User: How does a small helical binder grip a surface where positive charges surround exposed hydrophobic side chains? My target is bacterial SsrA-binding protein.

Target sequence: MTPSKPRPKKAGRSSPSSRGPAQKPAERILSVARNRRAQFEYEVVDSVEAGMVLTGTEVKSLRDGKVQLVDAYATCEHGVATLHHAHIAEYGNGTYANHDPVRSRRLLLHRTEIDRLARKTAEKGFTLIPLEIYFKGPRAKVKLGLCRGKDVRDKRDTIRARDERRAALREARGDG

Starting minibinder: MSEKRLFYYKDFYYNNMMEKYSEQGLSNDEIMRRTDALLERIDEMNSDEMLALVAEAEKEDPGYLKELLDFVEMMEEME

This is the structural model for those sequences.
């Protein structure tokens, strides 16, 4: 808080704000999924909202609630935030190029937030976990938790083992 | 078209454009800036303007309209 505050001390009301346009009266928040297991297994130290870059078939599946977050985590590296292993089911019609259910997905955060989270997750014991997915109008959002596990090293080993098993099962299902 | 159906067209168009921006190697801040500007612009569009955008999208990507209509039908069925 500097002496030259960005806000006039009295304006009180509608400031001269070009704040984010996302807070519109028609904005509805539609909850899609919660990662209940993560909130049970982790201590959530902080949280941040991020956008998600999705394909059209992923948006359809998300709107239909076909998402699982149990194995998902996020990384912030080299100025890029990425969501890994969130399972968004293929859209049921299967008529056009569908998506890979577990592909990594780009997250939309301001660079300063990415840098901060990268710093925090470089500390031992911290992991970024998606806690909730929801829509604000057409915008798909994920609430990322900066989480501290009971033993983060063991958690990473468990996730890695699941990744290897899922990759094997996925190859078996994909090739059938 | 109805106000709700118009929203579904805008929803699909917005997310399709976000996907395209992401494929262009743009930074996060640039994608966010473009998608914010896009949303503000299309929020003001009426049905005729939105249909014109969809027609242009179909020209560039054959099959766009089919995917859009599939999305709209899904959203209407979920009601």
């Amino acid at each position: 808080m500097t002496p030259s505050k960005p806000r006039p001390k009295k304006a009180g009301r509608s400031s001269p704000s070009s704040r984010g346009p996302a807070q519109k009266p028609a904005e509805r928040i539609l909850s899609v999924a919660r990662n209940r297991r993560a909130q049970f297994e982790y201590e959530v130290v902080d949280s941040v909202e991020a956008g998600m870059v999705l394909t059209g078939t992923e948006v359809k599946s998300l709107r239909d609630g076909k998402v699982q977050l149990v194995d998902a985590y996020a990384t912030c590296e080299h100025g890029v935030a990425t969501l890994h292993h969130a399972h968004i089911a293929e859209y049921g019609n299967g008529t056009y190029a569908n998506h890979d259910p577990v592909r990594s997905r780009r997250l939309l955060l301001h660079r300063t937030e990415i840098d901060r989270l990268a710093r925090k997750t470089a500390e031992k014991g911290f992991t970024l976990i998606p806690l909730e997915i929801y829509f604000k109008g057409p915008r798909a959002k994920v609430k990322l938790g900066l989480c501290r596990g009971k033993d983060v090293r063991d958690k990473r080993d468990t996730i890695r083992a699941r990744d290897e098993r899922r990759a094997a099962l996925r190859e078996a299902r994909g090739d059938g | 078209m109805s106000e709700k159906r118009l929203f579904y067209y805008k929803d699909f168009y917005y997310n399709n454009m976000m996907e395209k921006y992401s494929e262009q190697g743009l930074s996060n801040d640039e994608i966010m800036r473009r998608t914010d500007a896009l949303l503000e612009r299309i929020d003001e569009m009426n049905s005729d303007e939105m249909l014109a955008l969809v027609a242009e999208a179909e020209k560039e990507d054959p099959g766009y309209l089919k995917e859009l209509l599939d999305f709209v039908e899904m959203m209407e069925e979920m009601e």

Reply: It has to cover the nonpolar patches while accommodating the charges beside them. Binder helix 1 lies against the target's Val53, Val59 and Pro138, helix 2 against Arg106 to Arg111 and Arg139, and helix 4 against Lys60, Arg63 and Tyr91. All structures and binding effects here are computed predictions, not experimental findings. Each mutant is compared with the template, the best design so far, and every replacement is in the binder.

User: What happens with D11A, N15H and N16F together?

Reply: Binder Asp11 forms a salt bridge with target Arg63 and touches Pro138. Asn15 contacts target Val59 and hydrogen-bonds to the Pro138 backbone, while Asn16 has no steady partner. Predicted affinity decreases sharply. No reliable pose emerges, so no single replacement can be blamed.

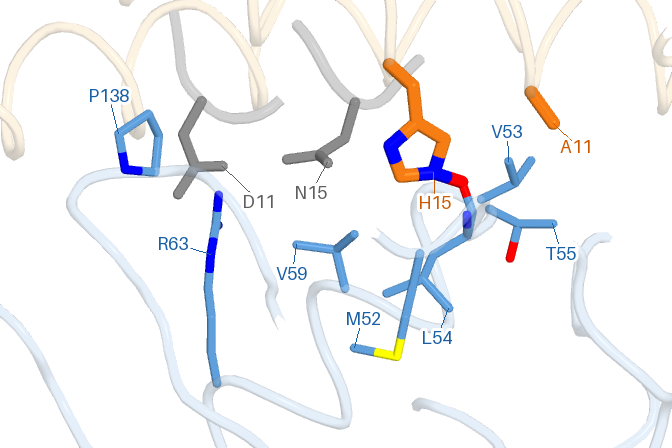
N15H and D11A near target Val59, Arg63 and Pro138, with old side chains gray, new ones orange and target residues blue. The close-ups each come from a single predicted structure, whose polar contacts are dashed; a bond that most other predictions lack is treated as absent in the text.

User: And D36E with K66Q?

Reply: Binder Asp36 pairs with target Arg139, and Lys66 only grazes target Tyr96. The mutant is predicted to be damaging. Its placement is uncertain; glutamate keeps the charge, but its extra length may suit the arginine less well.

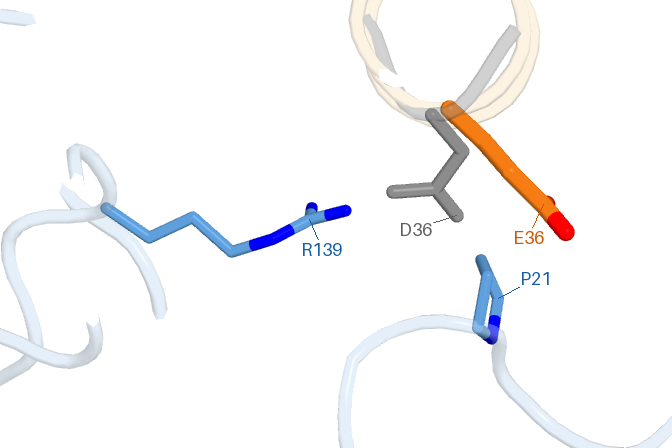
D36E with target Pro21 and Arg139, overlaid on the template's pose.

User: How does N15M fare with K66G?

Reply: These replace the binder's hydrogen-bond partner for target Pro138 and its marginal contact with Tyr96. A large decrease in affinity is predicted, with no dependable pose. Methionine cannot make that side-chain hydrogen bond, and glycine may loosen helix 4.

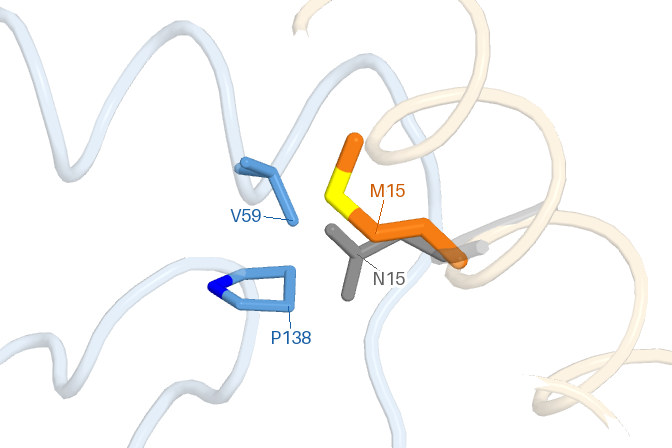
N15M beside target Val59 and Pro138.

User: What about M74E alone?

Reply: Binder Met74, in helix 4, rests against target Lys60 and Tyr91. Predicted affinity increases, and this mutant becomes the template. Glu74 keeps the Tyr91 contact and forms a salt bridge with Lys60, probably the source of the gain. Binder Phe71 also picks up target Val59, and binder Asp29 nestles against target His110.

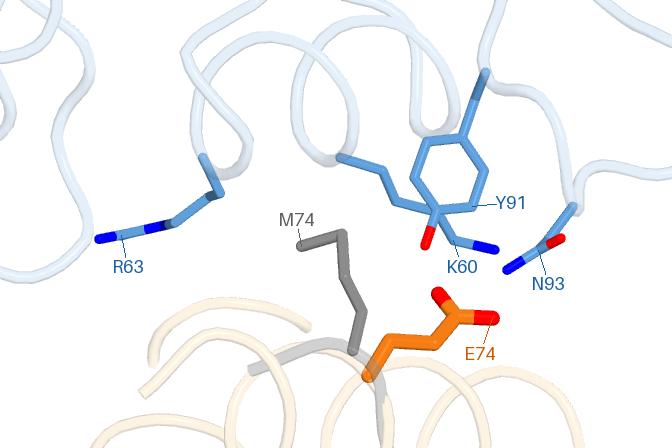
M74E among target Lys60, Arg63, Tyr91 and Asn93.

User: Suppose Y14H, D36G and E40D are combined.

Reply: Binder Tyr14 lies on target Pro138 and Arg139, Asp36 pairs with that arginine, and Glu40 has no regular contact. The combination is predicted to be severely damaging. The binder has no clear position, perhaps because a smaller ring and a missing carboxylate weaken its hold on the same loop end.

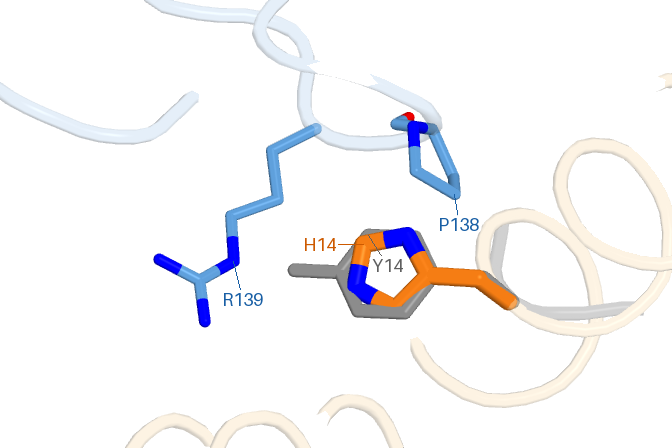
Y14H with target Pro138 and Arg139, superposed on the template's pose.

User: What does D11I do?

Reply: It replaces the binder aspartate that bridges to target Arg63 and touches Pro138. Predicted affinity decreases steeply. Ile11 retains only Pro138, and the binder shifts. A short, branched hydrocarbon apparently offers nothing to make up for losing Arg63.

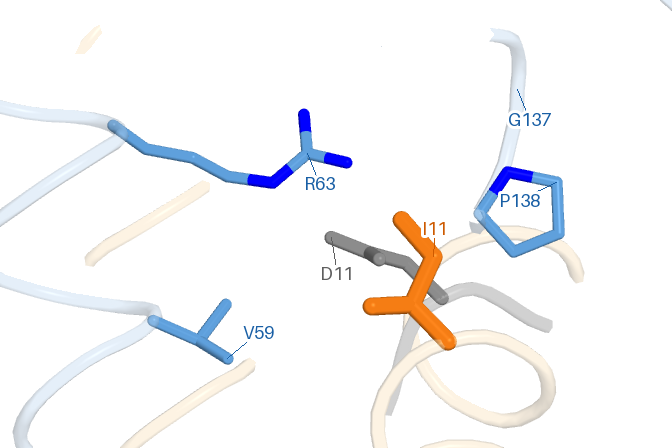
D11I near target Val59, Arg63, Gly137 and Pro138.

User: And D11N, which is closer in shape?

Reply: The same contacts with target Arg63 and Pro138 are at stake. This too is predicted to be highly damaging, and no trustworthy pose results. Since asparagine is nearly aspartate's size, the charge seems to be what makes a side chain this short useful here.

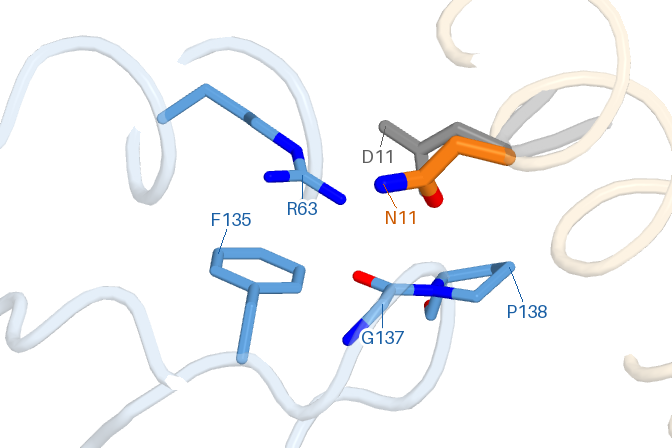
D11N laid onto the template's pose, with target Arg63, Phe135, Gly137 and Pro138.

User: How about M75H?

Reply: Binder Met75 leans on target Arg63. The replacement brings a large decrease in predicted affinity. His75 touches both Lys60 and Arg63, but the binder loses Glu74's salt bridge, Phe71's contact with Val59 and Asp29's packing against His110. The rigid ring may disturb how helix 4 settles.

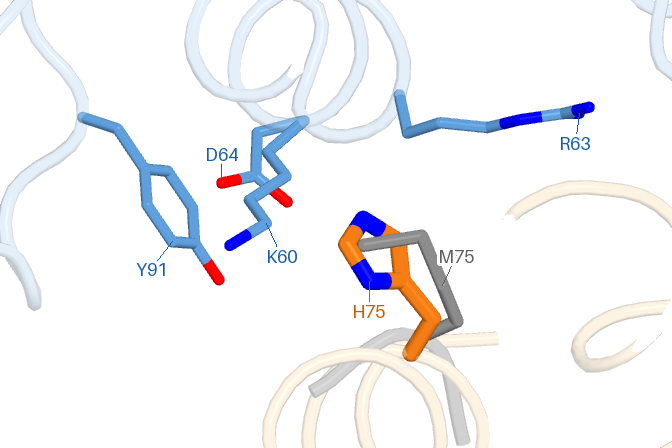
M75H among target Lys60, Arg63, Asp64 and Tyr91.

User: What of N15L, E40D and M78N?

Reply: Binder Asn15 bonds to the target's Pro138 backbone, Glu40 has no stable partner, and Met78 covers target Arg63, Asp64 and Tyr91. Together they are predicted to be very damaging. The pose is unresolved; losing a hydrogen bond on helix 1 and nonpolar bulk on helix 4 could both contribute.

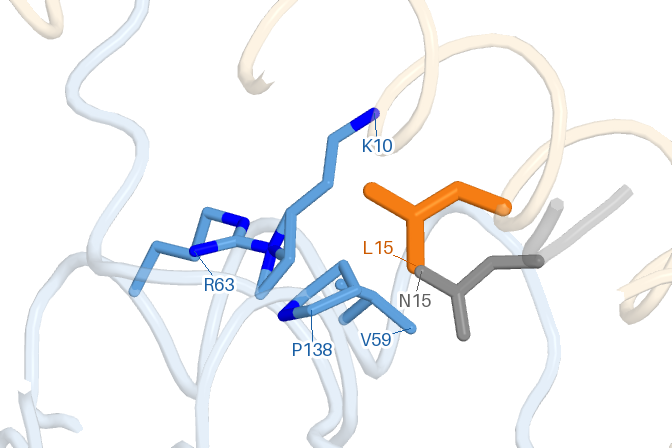
N15L with target Lys10, Val59, Arg63 and Pro138.

User: What if D11F accompanies N28D and D29E?

Reply: Besides Asp11's salt bridge, this alters the start of binder helix 2. There Asn28 hydrogen-bonds to target Arg106 and the backbones of Leu107 and Leu109, while Asp29 bonds to His110 and the Arg111 backbone. Predicted affinity decreases greatly. The binder moves, none of the new residues holds a steady contact, and Glu74's salt bridge breaks. Unlike asparagine, aspartate cannot donate a side-chain hydrogen bond, which may be part of the cause.

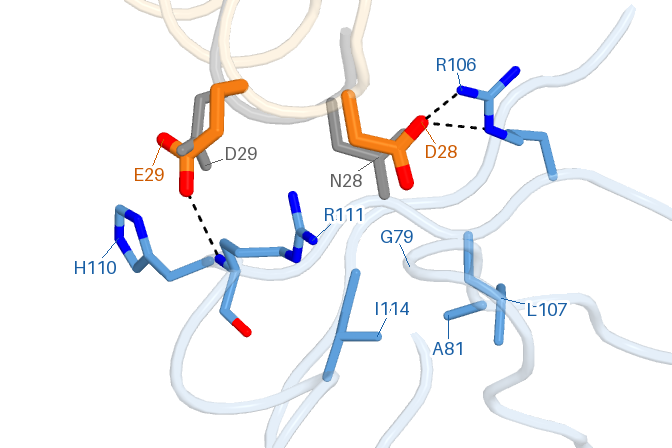
N28D and D29E near target Arg106, Leu107, His110, Arg111 and Ile114.

User: And N15I with E40D?

Reply: Binder Asn15 engages target Val59 and Pro138, whereas Glu40 engages nothing consistently. The pair is predicted to be damaging. Ile15 keeps Val59 but loses the backbone hydrogen bond, and Asp40 stays unengaged, so that bond is the likelier explanation.

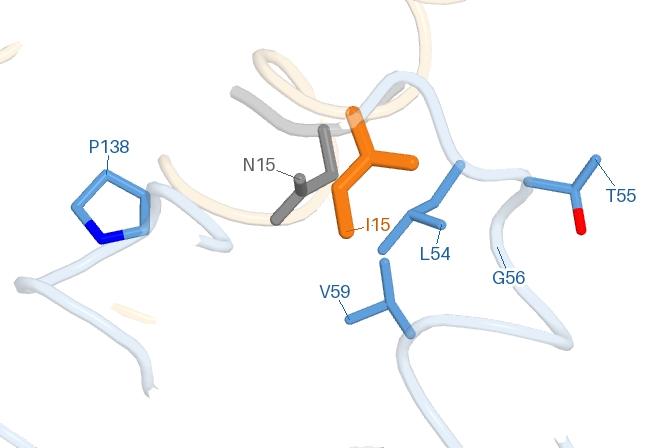
N15I beside target Thr55, Val59 and Pro138.

User: What does M32L change?

Reply: Binder Met32 sits on target Leu108, Leu109 and His110. Predicted affinity decreases by a wide margin. Leu32 touches the same residues, although the binder's distant Met78 loses target Arg63. These contacts do not explain so large an effect.

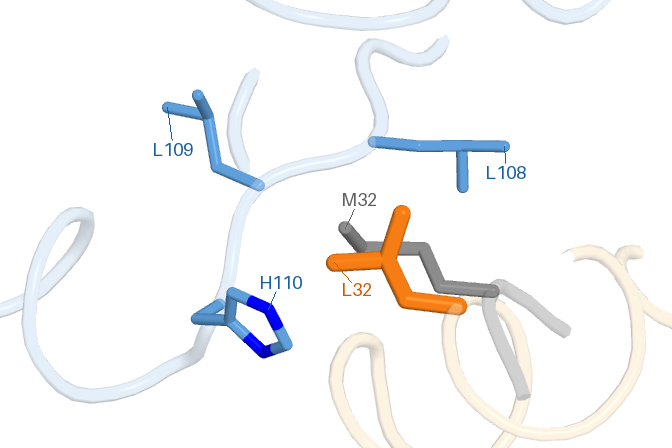
M32L against target Leu108, Leu109 and His110.

User: How do D11M and N15H behave as a pair?

Reply: They replace the binder's salt bridge to target Arg63 and the asparagine that meets Val59 and the Pro138 backbone. The pair is predicted to be advantageous, and both enter the template. Met11 lies along Arg63, Phe135 and Pro138, while His15 preserves the Val59 contact and the hydrogen bond. A long, flexible chain may repay the lost charge by reaching Phe135, as isoleucine does not. Neither replacement is tested alone, and His15's earlier result with Ala11 and Phe16 suggests that its neighbors matter.

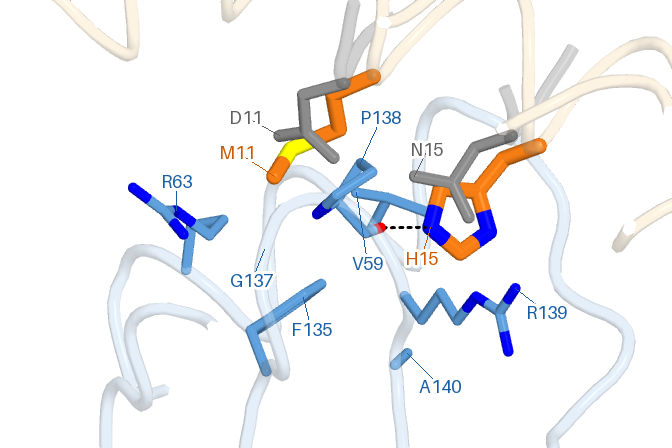
D11M and N15H with target Val59, Arg63, Phe135 and Pro138.

User: What about S27W, L39D and E67W?

Reply: Binder Ser27 brushes target Arg106, Leu39 rests on Pro138 and Arg139, and Glu67 touches Tyr96. The mutant is predicted to be tolerated, with about the same affinity, and the template stays. Neither tryptophan finds a lasting partner. Asp39 forms salt bridges with target Arg139 and Lys141, and binder His15 gains contacts with Arg139 and the Ala140 backbone. The new interactions may simply offset the lost ones.

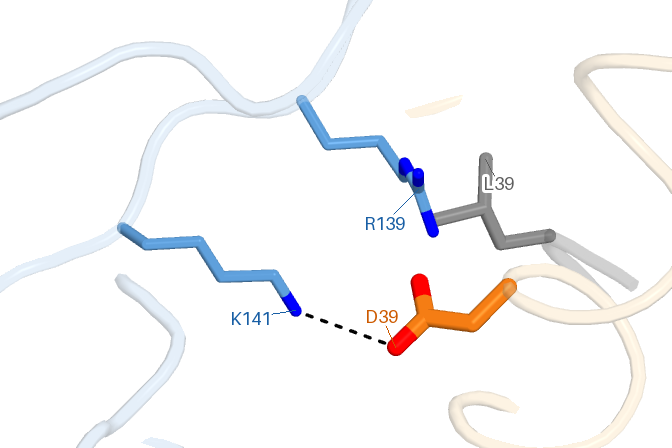
L39D with target Arg139 and Lys141, the template binder laid onto the mutant's pose.

User: And E19Q, M32I and D43E?

Reply: Binder Glu19 touches target Thr55, Met32 covers Leu108 to His110, and Asp43 has no steady contact. Predicted affinity increases, so all three are carried forward. Gln19 adds target Val53, Ile32 keeps methionine's partners, and Glu43 remains unengaged. A neutral amide may sit more comfortably by valine, but the credit cannot be divided, and the contacts do not show why isoleucine fares differently from leucine.

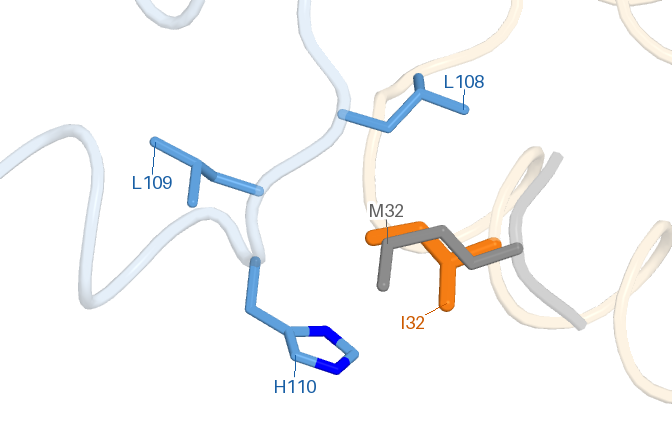
M32I against target Leu108, Leu109 and His110.

User: How does F7L do with S22V?

Reply: Binder Phe7 lies over target Gly137 and Pro138; Ser22 touches Val53 and hydrogen-bonds to Arg106. Here predicted affinity decreases. Leu7 reaches only Pro138, and Val22 only Val53. Binder Leu26 also loses its backbone bond to Arg106, and Asn28 lets go of Leu107 and Leu108. Either the missing ring or the missing hydroxyl could be responsible.

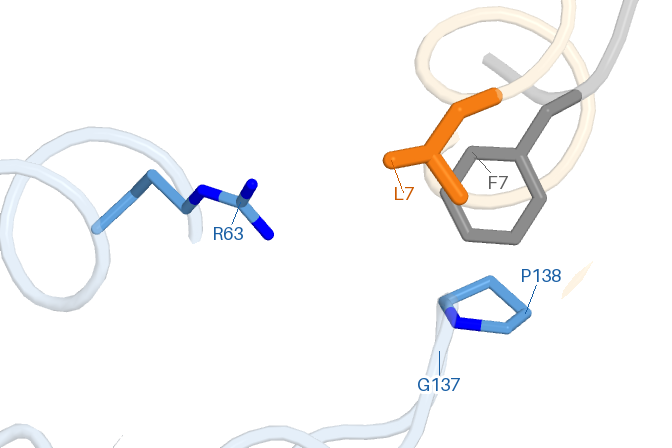
F7L near target Arg63, Gly137 and Pro138.

User: And S22V by itself?

Reply: Binder Ser22 again starts out touching target Val53 and Arg106. Alone, the replacement is predicted to be tolerated, leaving the template unchanged. Val22 keeps Val53, although the Arg106 bonds from positions 22 and 26 and Asn28's contact with Leu108 disappear. That points to F7L for the previous decrease, perhaps because a flat ring covers the glycine-proline turn better.

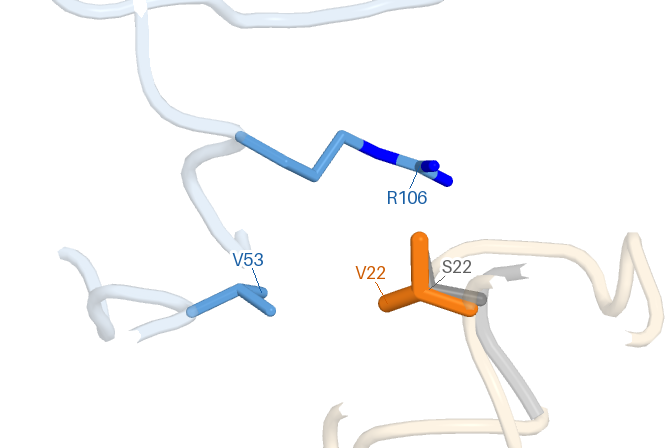
S22V with target Val53 and Arg106.

User: What happens with N28F and M75E?

Reply: Binder Asn28 bonds to target Arg106, Leu107 and Leu109 and touches Leu108 and Ile114, while Met75 rests on Lys60 and Arg63. The prediction is a heavy decrease in affinity, without a well-defined pose. Phenylalanine cannot reproduce the amide's hydrogen bonds, though Glu75 may share the blame.

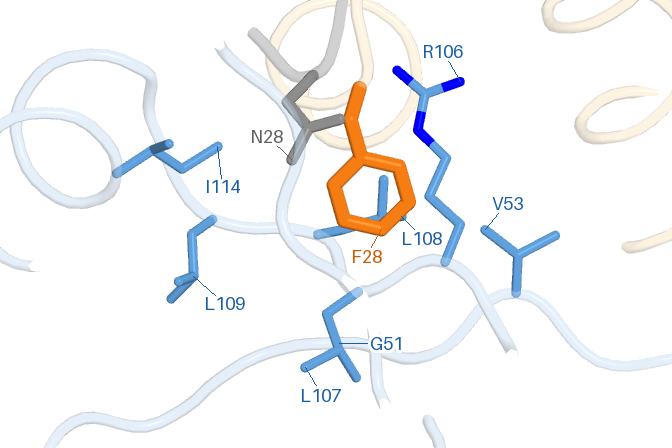
N28F overlaid on the template's pose, with target Arg106, Leu107, Leu108, Leu109 and Ile114.

User: Which design comes out best?

Reply: The template carrying D11M, N15H, E19Q, M32I, D43E and M74E. Its predicted affinity is far higher than the starting binder's, and its interface is modelled with confidence.

Final sequence: MSEKRLFYYKMFYYHNMMQKYSEQGLSNDEIIRRTDALLERIEEMNSDEMLALVAEAEKEDPGYLKELLDFVEEMEEME

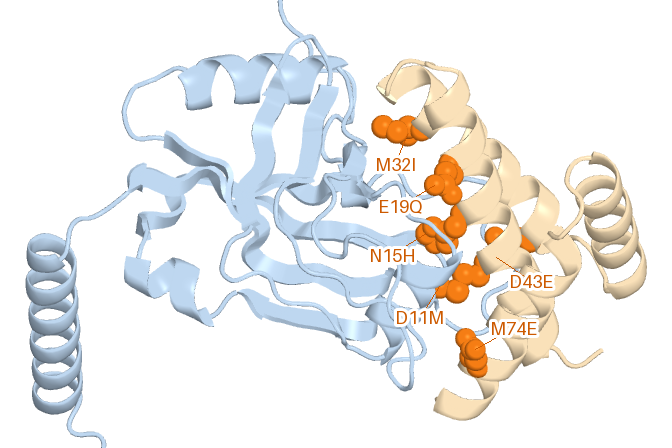
The final complex, with the target pale blue, the binder pale orange and side chains that differ from the start as orange spheres.

User: So what does this target want from a binder?

Reply: On binder helix 1, the predictions favor an aromatic ring at position 7 over the target's Gly137 and Pro138, and methionine at 11 reaching Phe135, paired with a histidine at 15 that hydrogen-bonds to the Pro138 backbone. Tyr14, Met18 and Gln19 complete this face in the best design.

On helix 2, they favor keeping Asn28 and Asp29 for hydrogen bonds along target Arg106 to Arg111, isoleucine or methionine at 32 over Leu108, and Asp36 opposite Arg139, though most of this evidence comes from combined replacements. On helix 4, they favor glutamate at 74 for target Lys60, the one gain traced to a single replacement, with methionines retained at 75 and 78 beside Arg63. Positions 22 and 39 look more permissive.

They disfavor isoleucine or asparagine at 11, leucine at 32 and histidine at 75, and probably nonpolar side chains at 15 or loss of the amide at 28. Despite the target's many positive charges, acid is not favored everywhere: it appears to help where it can reach a partner without displacing useful packing or hydrogen bonds.